Biochemist: The target is a DUF551 domain-containing protein from Enterobacteriaceae.

Target sequence: NPGRFTQPVPVTPDGWISCSERMPDDTKMLLAFSQGQIVAAYWNWVMSPIDYKKYRAFTYLSGNILDDVTHWMPLPEPPQEVNRG

Starting minibinder: GEDEKKEELKQMKETLPALQRILGLLKAAVNEDKAKAARYLFIFAVILNSVAPESKEAKDLAKAAKDGDFKEAIKIAESFIAKYKKEVDDAQ

Folding the sequences together gives this model.
């Protein structure tokens, strides 16, 4: 696709996961794509103030609810640290 | 108030290790795999913008990332981390 030549960082298949395919399985920091924006976020446990049930939701790092996330990406972690910090 | 500063500081202490890790990965990749380096830089820039929106550092880093200027980006990232860490240390 020569006419689509421009992105230095690939946006999709390089680690972006569709929420329709798989949700995160932990609460570690991740990147979330919501309505054209990419933000650092968590897939968090949140408590409903009405019935006190816990549910999972994407949140900003502040803990505020982040709506309409369609894709997410885990932060990279090396399997063995390269000591060139 | 003072309680809001303490909550902000706790968030910063939780975020600092993530920034340090991503910077380490970026520095390790920059001379070996530029596509990886660009990805790590992008990730760093997103996290920085999330914790310091509208800051000069966030804007400058985003520009360096767009331009592919890894040396400038690393310089900005190191400066931010040093400032961020000093704020944490000074508050304790």
């Amino acid at each position: 696709n020569p006419g689509r030549f421009t992105q230095p960082v690939p946006v999709t298949p390089d680690g972006w996961i569709s929420c329709s395919e798989r949700m995160p399985d932990d609460t570690k920091m991740l990147l979330a794509f919501s309505q054209g924006q990419i933000v650092a976020a968590y897939w968090n446990w949140v408590m409903s103030p009405i019935d006190y049930k816990k549910y999972r939701a994407f949140t900003y790092l502040s803990g505020n609810i982040l709506d309409d996330v369609t894709h997410w990406m885990p932060l990279p972690e090396p399997p063995q640290e390269v000591n060139r910090g | 108030g003072e309680d809001e500063k303490k909550e902000e500081l706790k968030q910063m202490k939780e975020t600092l290790p993530a920034l340090q890790r991503i910077l380490g990965l970026l520095k390790a990749a920059v001379n070996e795999d530029k596509a990886k380096a660009a990805r790590y830089l992008f990730i760093f820039a997103v996290i920085l913008n999330s914790v310091a929106p509208e800051s000069k550092e966030a804007k400058d880093l985003a520009k360096a990332a767009k331009d592919g200027d890894f040396k400038e980006a690393i310089k900005i990232a190191e400066s931010f981390i040093a400032k961020y860490k000093k704020e944490v240390d000074d508050a304790q």

Structural biologist: Every structure and binding outcome here is computed rather than measured.

Biochemist: The first candidate is V46→L, in the binder's second helix, where valine rests against the target's strand residues L31, I38 and V39. What happens?

Structural biologist: Predicted affinity falls, so the starting design remains the incumbent. Leucine keeps I38 and V39 but loses L31. The binder shifts, and although its L25 reaches target E77, its S50 loses a hydrogen bond to the backbone of target A40, and contacts with target M73 and L75 go too. The longer side chain probably fits this spot poorly.

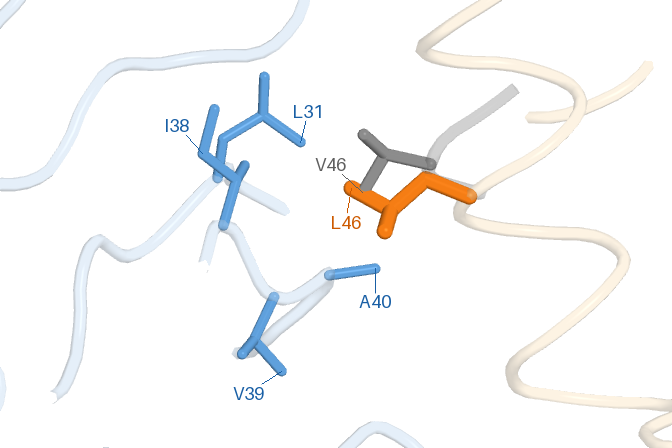
V46→L beside target L31, I38, V39 and A40, with the old side chain gray, the new one orange and target residues blue. The close-ups each come from a single predicted structure, whose polar contacts are dashed; the discussion ignores those that don't recur across predictions.

Biochemist: What about V51→I, further along that helix? The valine only grazes target L61.

Structural biologist: Predicted affinity holds steady, and the incumbent stays. Isoleucine also just brushes L61, so its extra carbon apparently finds little to do.

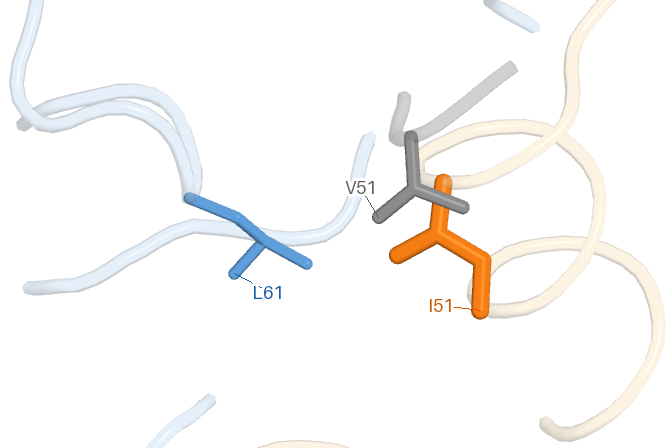
V51→I near target L61.

Biochemist: In the first helix, A18 sits against target M29. How does A18→L fare?

Structural biologist: It lowers predicted affinity and is dropped. Leucine touches both M29 and L75 of the target, and the binder shifts, letting its R21 hydrogen-bond to the backbone of target E77. Those gains don't explain the decline, though making room for leucine may compromise the overall fit.

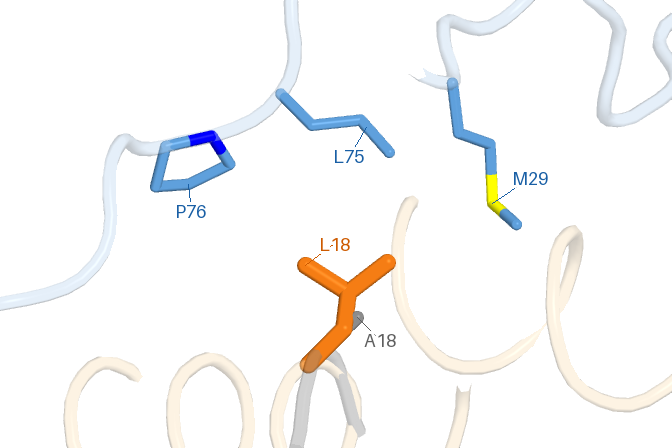
A18→L with target M29, L75 and P76, the old binder laid onto the new pose.

Biochemist: I47, in the second helix, contacts target M29 and L75. What does I47→V do?

Structural biologist: Predicted affinity falls, so isoleucine stays. Valine still meets M29 but no longer reaches L75, and a new contact between binder S50 and target A40 doesn't compensate. This hydrophobic patch seems to need isoleucine's reach.

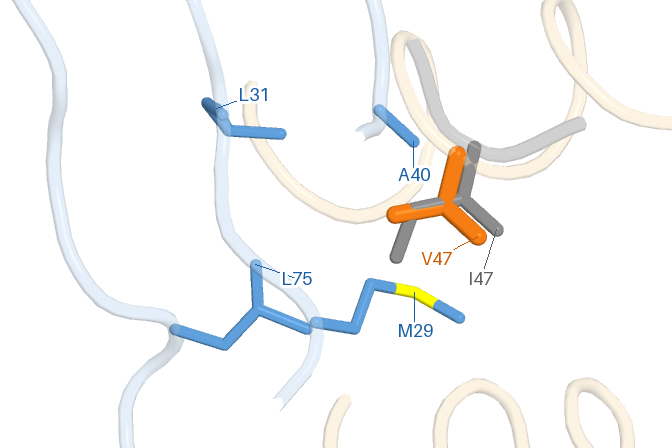
I47→V among target M29, L31, A40 and L75.

Biochemist: Suppose K27→L and A38→L accompany V51→I. Neither K27 nor A38 has a lasting target contact, and V51 skims target L61.

Structural biologist: Predicted affinity is about the same, and none is kept. Neither leucine engages the target, and I51 remains marginal. Added hydrophobicity presumably offers little without a surface to cover.

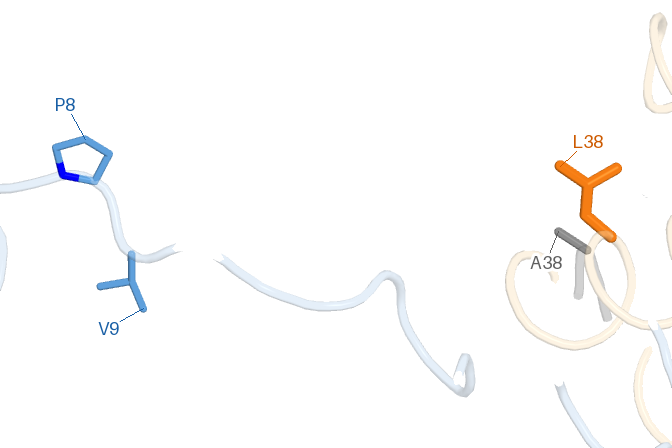
A38→L with target P8 and V9.

Biochemist: Take G24→Q, F42→Y and I47→V together. The glycine makes no regular contact, F42 lies against target V9 and I38, and I47 against target M29 and L75.

Structural biologist: Predicted affinity falls sharply, with no reliable binding arrangement, and the incumbent stands. I47→V is unfavorable alone, and tyrosine's hydroxyl may be awkward among nonpolar neighbors, but the blame can't be divided.

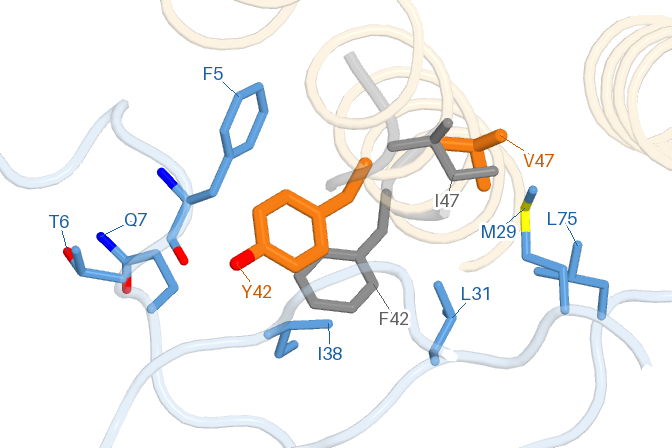
F42→Y and I47→V with target residues including F5, M29, L31, I38 and L75.

Biochemist: And V51→A, shortening the side chain that brushes target L61?

Structural biologist: Predicted affinity rises, making this the new incumbent. Alanine still only grazes L61, but the binder shifts and its S50 now nestles against target A40. Less bulk may let the helix settle better, though that contact also appears with I47→V and can't be the whole explanation.

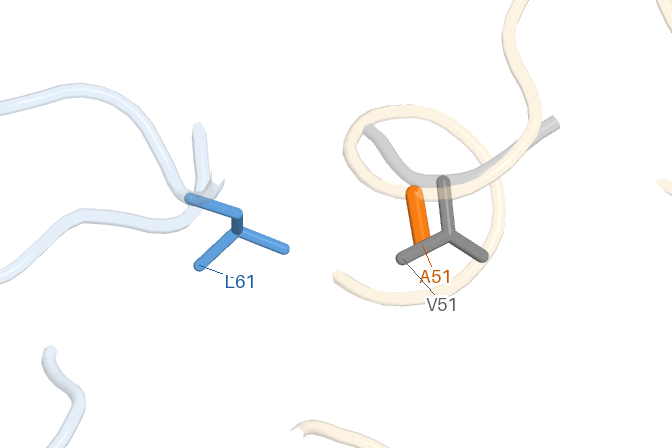
V51→A near target L61.

Biochemist: With A51 in place, what comes of A82→D? That fourth-helix alanine has no persistent target contact.

Structural biologist: There is no real change in predicted affinity, and alanine stays. The aspartate makes no contact either, and its charge is probably too remote to matter.

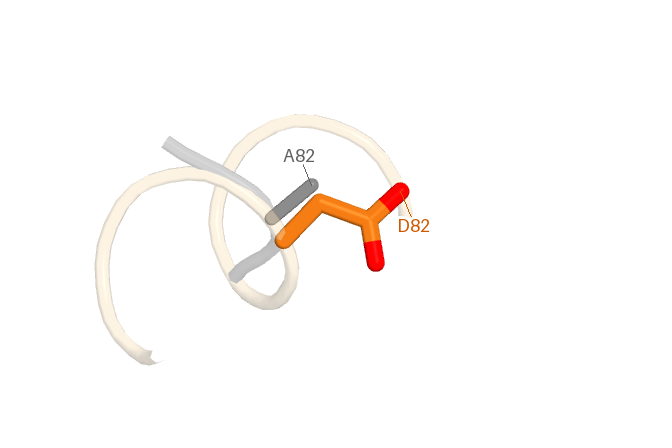
A82→D, with no target residue close enough to draw.

Biochemist: I22, in the first helix, leans on target P76. How about I22→V?

Structural biologist: Predicted affinity stays level, and the incumbent keeps its isoleucine. Valine loses steady touch with P76, suggesting that this contact contributes little, perhaps because other binder residues also cover the proline.

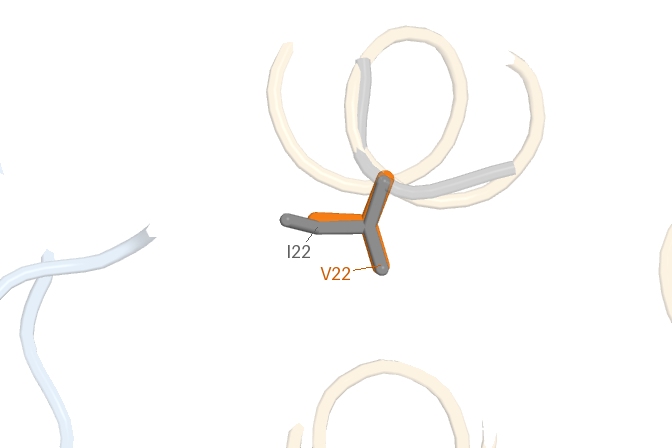
I22→V, the old binder laid onto the new pose, with no target residue close enough to draw.

Biochemist: Consider Q11→T, I47→V and S50→F. Q11 skims target L61 and S62, I47 meets target M29 and L75, and S50 hydrogen-bonds to the backbone of target A40.

Structural biologist: The fall in predicted affinity is large, and the candidate is discarded. No dependable pose emerges. Phenylalanine can't make serine's hydrogen bond and may crowd the strand, but the other mutations could contribute too.

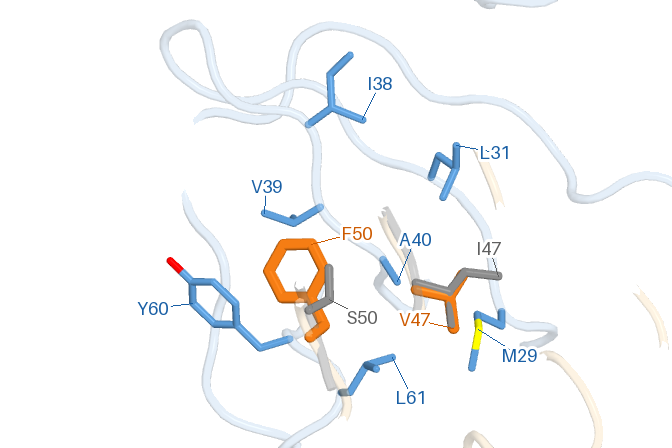
S50→F and I47→V with target residues including M29, A40 and L61, the variant laid onto the earlier pose.

Biochemist: What of E14→R, L25→P and F42→V? E14 grazes target Y42, L25 rests on target P76, and F42 on target I38.

Structural biologist: Predicted affinity drops steeply, so none carries forward. R14 lies against target Y42, P25 meets target P78 and I47 reaches target A40, but V42 loses its contact and I43 lets go of target M73. A helix-distorting proline and the missing aromatic ring are both plausible causes.

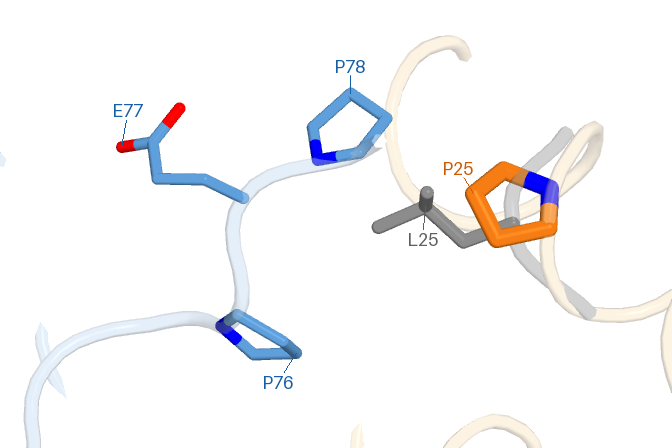
L25→P beside target P76, E77 and P78.

Biochemist: Another candidate combines I22→D, L25→I and I47→Y. I22 and L25 both touch target P76, while I47 covers target M29 and L75.

Structural biologist: Predicted affinity falls a long way, leaving the incumbent in place. The binder docks differently, with Y47 against target N64, I25 brushing target D68, and D22 near the like charge of target D67. Added charge and bulk may together spoil the original hydrophobic fit.

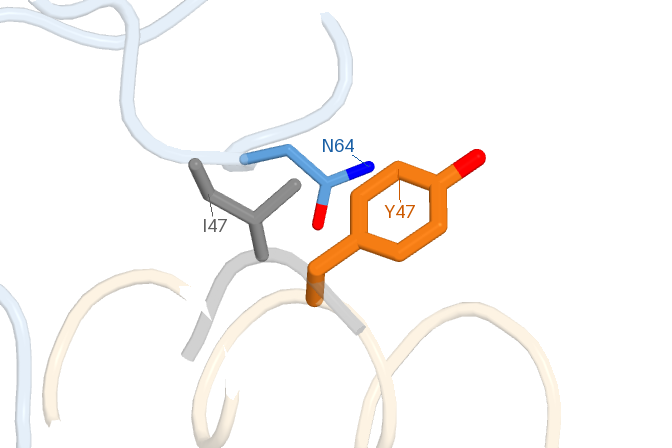
I47→Y with target N64, the old binder laid onto the new pose.

Biochemist: How do T15→L, I22→T and A51→T do together? T15 contacts target M29, I22 contacts target P76, and A51 is barely within reach of target L61.

Structural biologist: They bring a large fall in predicted affinity and are set aside. The binder has no convincing placement to inspect. Leucine might crowd M29, and threonine restores valine-like bulk at 51, but neither effect is isolated.

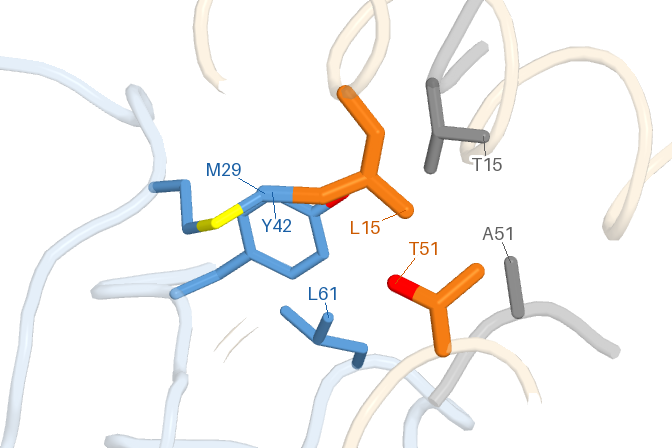
T15→L and A51→T with target M29, Y42 and L61.

Biochemist: Now R39→K, F42→W and I47→A, all in the second helix. R39 lightly touches target D14, F42 meets target I38, and I47 meets target M29 and L75.

Structural biologist: Predicted affinity plunges, and the incumbent is unchanged. The complex can't be modelled with confidence. Since even valine loses L75, alanine probably leaves a gap there, while tryptophan may be oversized beside I38.

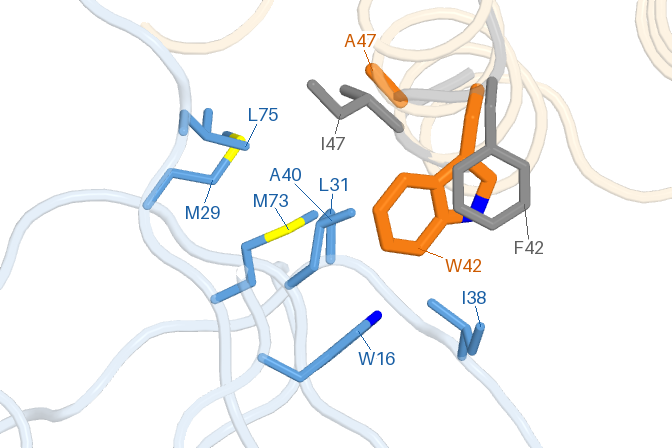
F42→W and I47→A with target residues including M29, L31, I38 and L75, the variant laid onto the earlier pose.

Biochemist: What about S50→L alone? The serine sits against target A40 and hydrogen-bonds to its backbone.

Structural biologist: That one mutation sends predicted affinity far down, so serine stays. The binder takes a different pose, with leucine just brushing target N64. An exposed strand backbone likely suits a small hydrogen-bonding partner, and leucine is both bulkier and nonpolar, as is the phenylalanine seen here earlier.

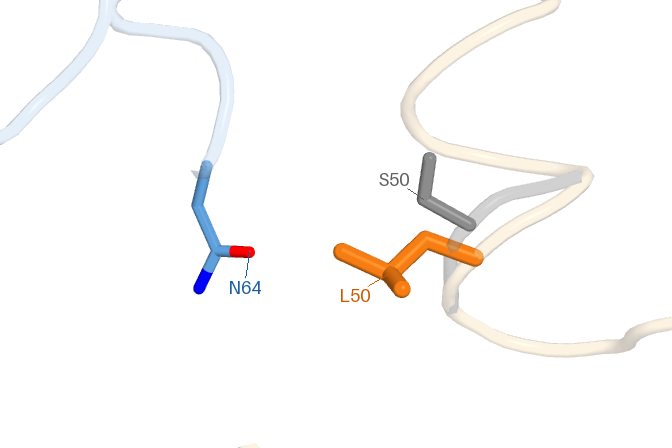
S50→L near target N64, the old binder laid onto the new pose.

Biochemist: Then there are T15→F, R21→M and I43→Y. On the target, T15 touches M29, R21 touches P78 and hydrogen-bonds to the P76 backbone, and I43 contacts L31, M73 and P76.

Structural biologist: Predicted affinity falls heavily, and all are dropped. No trustworthy arrangement appears. The aromatic rings may overfill their sites, and methionine can't replace arginine's hydrogen bond, but their separate effects are unknown.

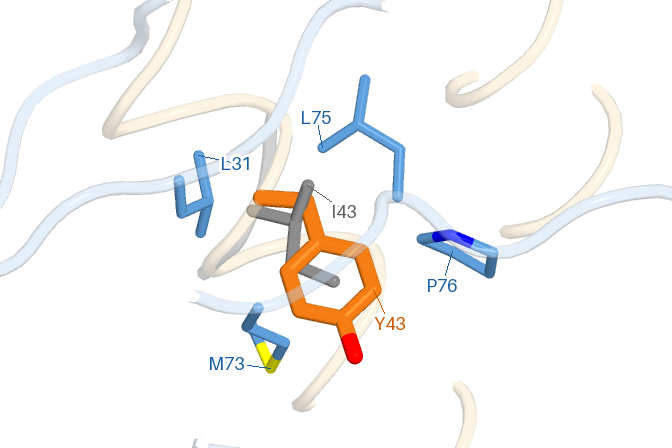
I43→Y with target L31, M73, L75 and P76, the variant laid onto the earlier pose.

Biochemist: And R21→S, I43→M and V46→T? R21 and I43 start with those same contacts, and V46 sits on target L31, I38 and V39.

Structural biologist: The incumbent stays, because predicted affinity falls markedly. S21 keeps target P78 without the hydrogen bond, M43 loses target M73, and A18 parts from target M29. T46 retains valine's neighbors, but placing a hydroxyl among hydrophobic side chains may be costly. No single cause is established.

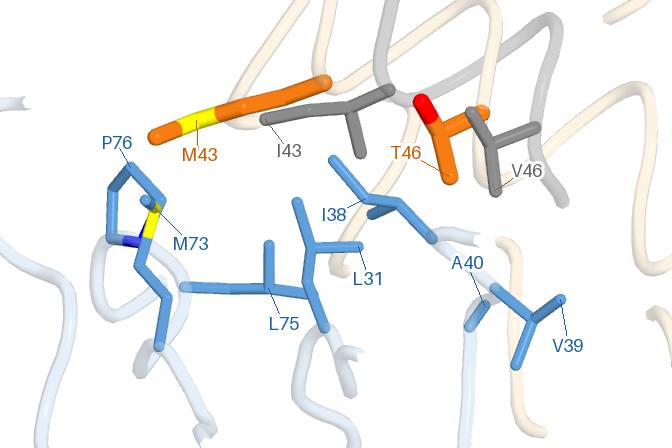
V46→T and I43→M with target residues including L31, I38, V39, M73 and P76.

Biochemist: What follows from L25→Y, A28→R and I43→T? L25 rests on target P76, A28 has no lasting contact, and I43 touches target L31, M73 and P76.

Structural biologist: Predicted affinity rises, and this candidate becomes the incumbent. Y25 lies along target E77, P78 and P79, while R28 contacts P79 and hydrogen-bonds to its backbone. Binder Y40 also reaches P79 and bonds to the E77 backbone, and binder R39 forms a salt bridge with target D14. Meanwhile T43 keeps only P76, R21 gives up its hydrogen bond and P78, and T15 leaves target M29. Aromatic rings pair well with prolines, so fuller coverage of this loop probably outweighs the losses, although the mutations share the credit.

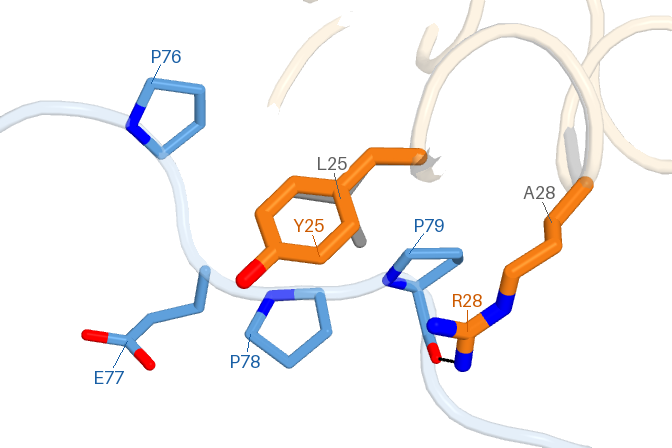
L25→Y and A28→R along target P76, E77, P78 and P79, the old binder laid onto the new pose.

Biochemist: From there, what do Y25→F, R28→M and V46→Y give? Y25 lines target E77 through P79, R28 bonds to the P79 backbone, and V46 contacts target F5, L31, I38 and V39.

Structural biologist: Predicted affinity falls drastically, with no credible pose, so the incumbent holds. Tyrosine may be too large where even leucine is unfavorable, though losing arginine's hydrogen bond or the hydroxyl at 25 could also matter.

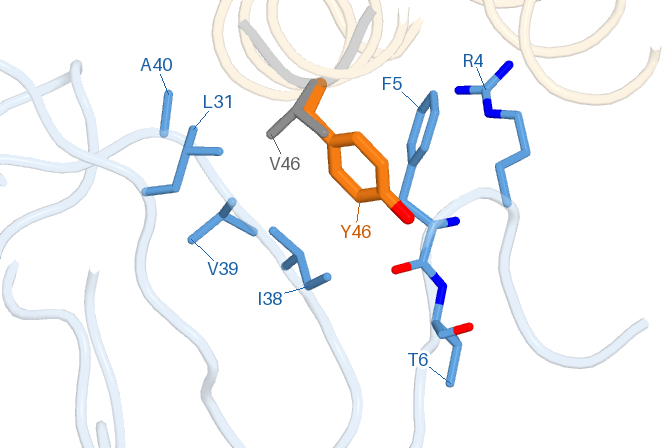
V46→Y with target residues including F5, L31, I38 and V39, the variant laid onto the earlier pose.

Biochemist: Which design is best overall?

Structural biologist: The one carrying V51→A, L25→Y, A28→R and I43→T, which has a confidently modelled interface and higher predicted affinity than the start.

Its sequence is: GEDEKKEELKQMKETLPALQRILGYLKRAVNEDKAKAARYLFTFAVILNSAAPESKEAKDLAKAAKDGDFKEAIKIAESFIAKYKKEVDDAQ

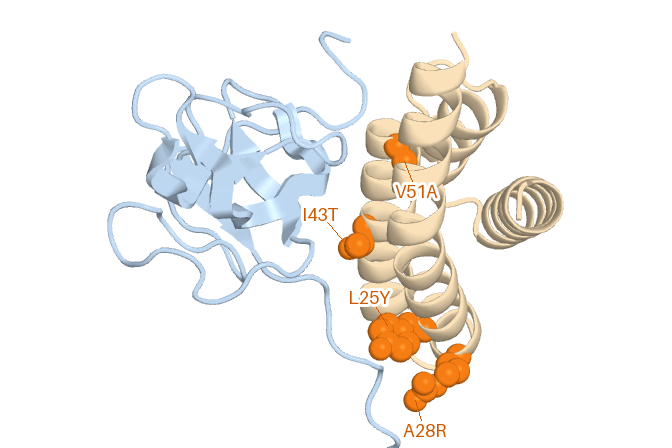
The whole final complex, with the target pale blue, the binder pale orange and side chains that differ from the start as orange spheres.

Biochemist: So what does this target want from a binder?

Structural biologist: The predictions favor a closely fitted second helix. That means compact, hydrophobic V46 against target F5, L31, I38 and V39, then I47 spanning target M29 and L75, and small, polar S50 bonding to the backbone of target A40. Single mutations support each of these, along with alanine at 18 and 51. The final model also has aromatic F42 against target F5 and I38, and N49 hydrogen-bonding to target R4.

At the target's P76 to P79 loop, the predictions favor rings against the prolines and hydrogen bonds to the backbone, supplied by binder Y25, Y40 and R28. T43 sits on P76, and R39 pairs with target D14, though these features are supported only as a group.

The changes to avoid, by these predictions, are extra bulk at 18 or 46, a shorter side chain at 47 and a large nonpolar one at 50. Mutations at positions without steady target contact, such as 27, 38 and 82, leave predicted affinity essentially where it is.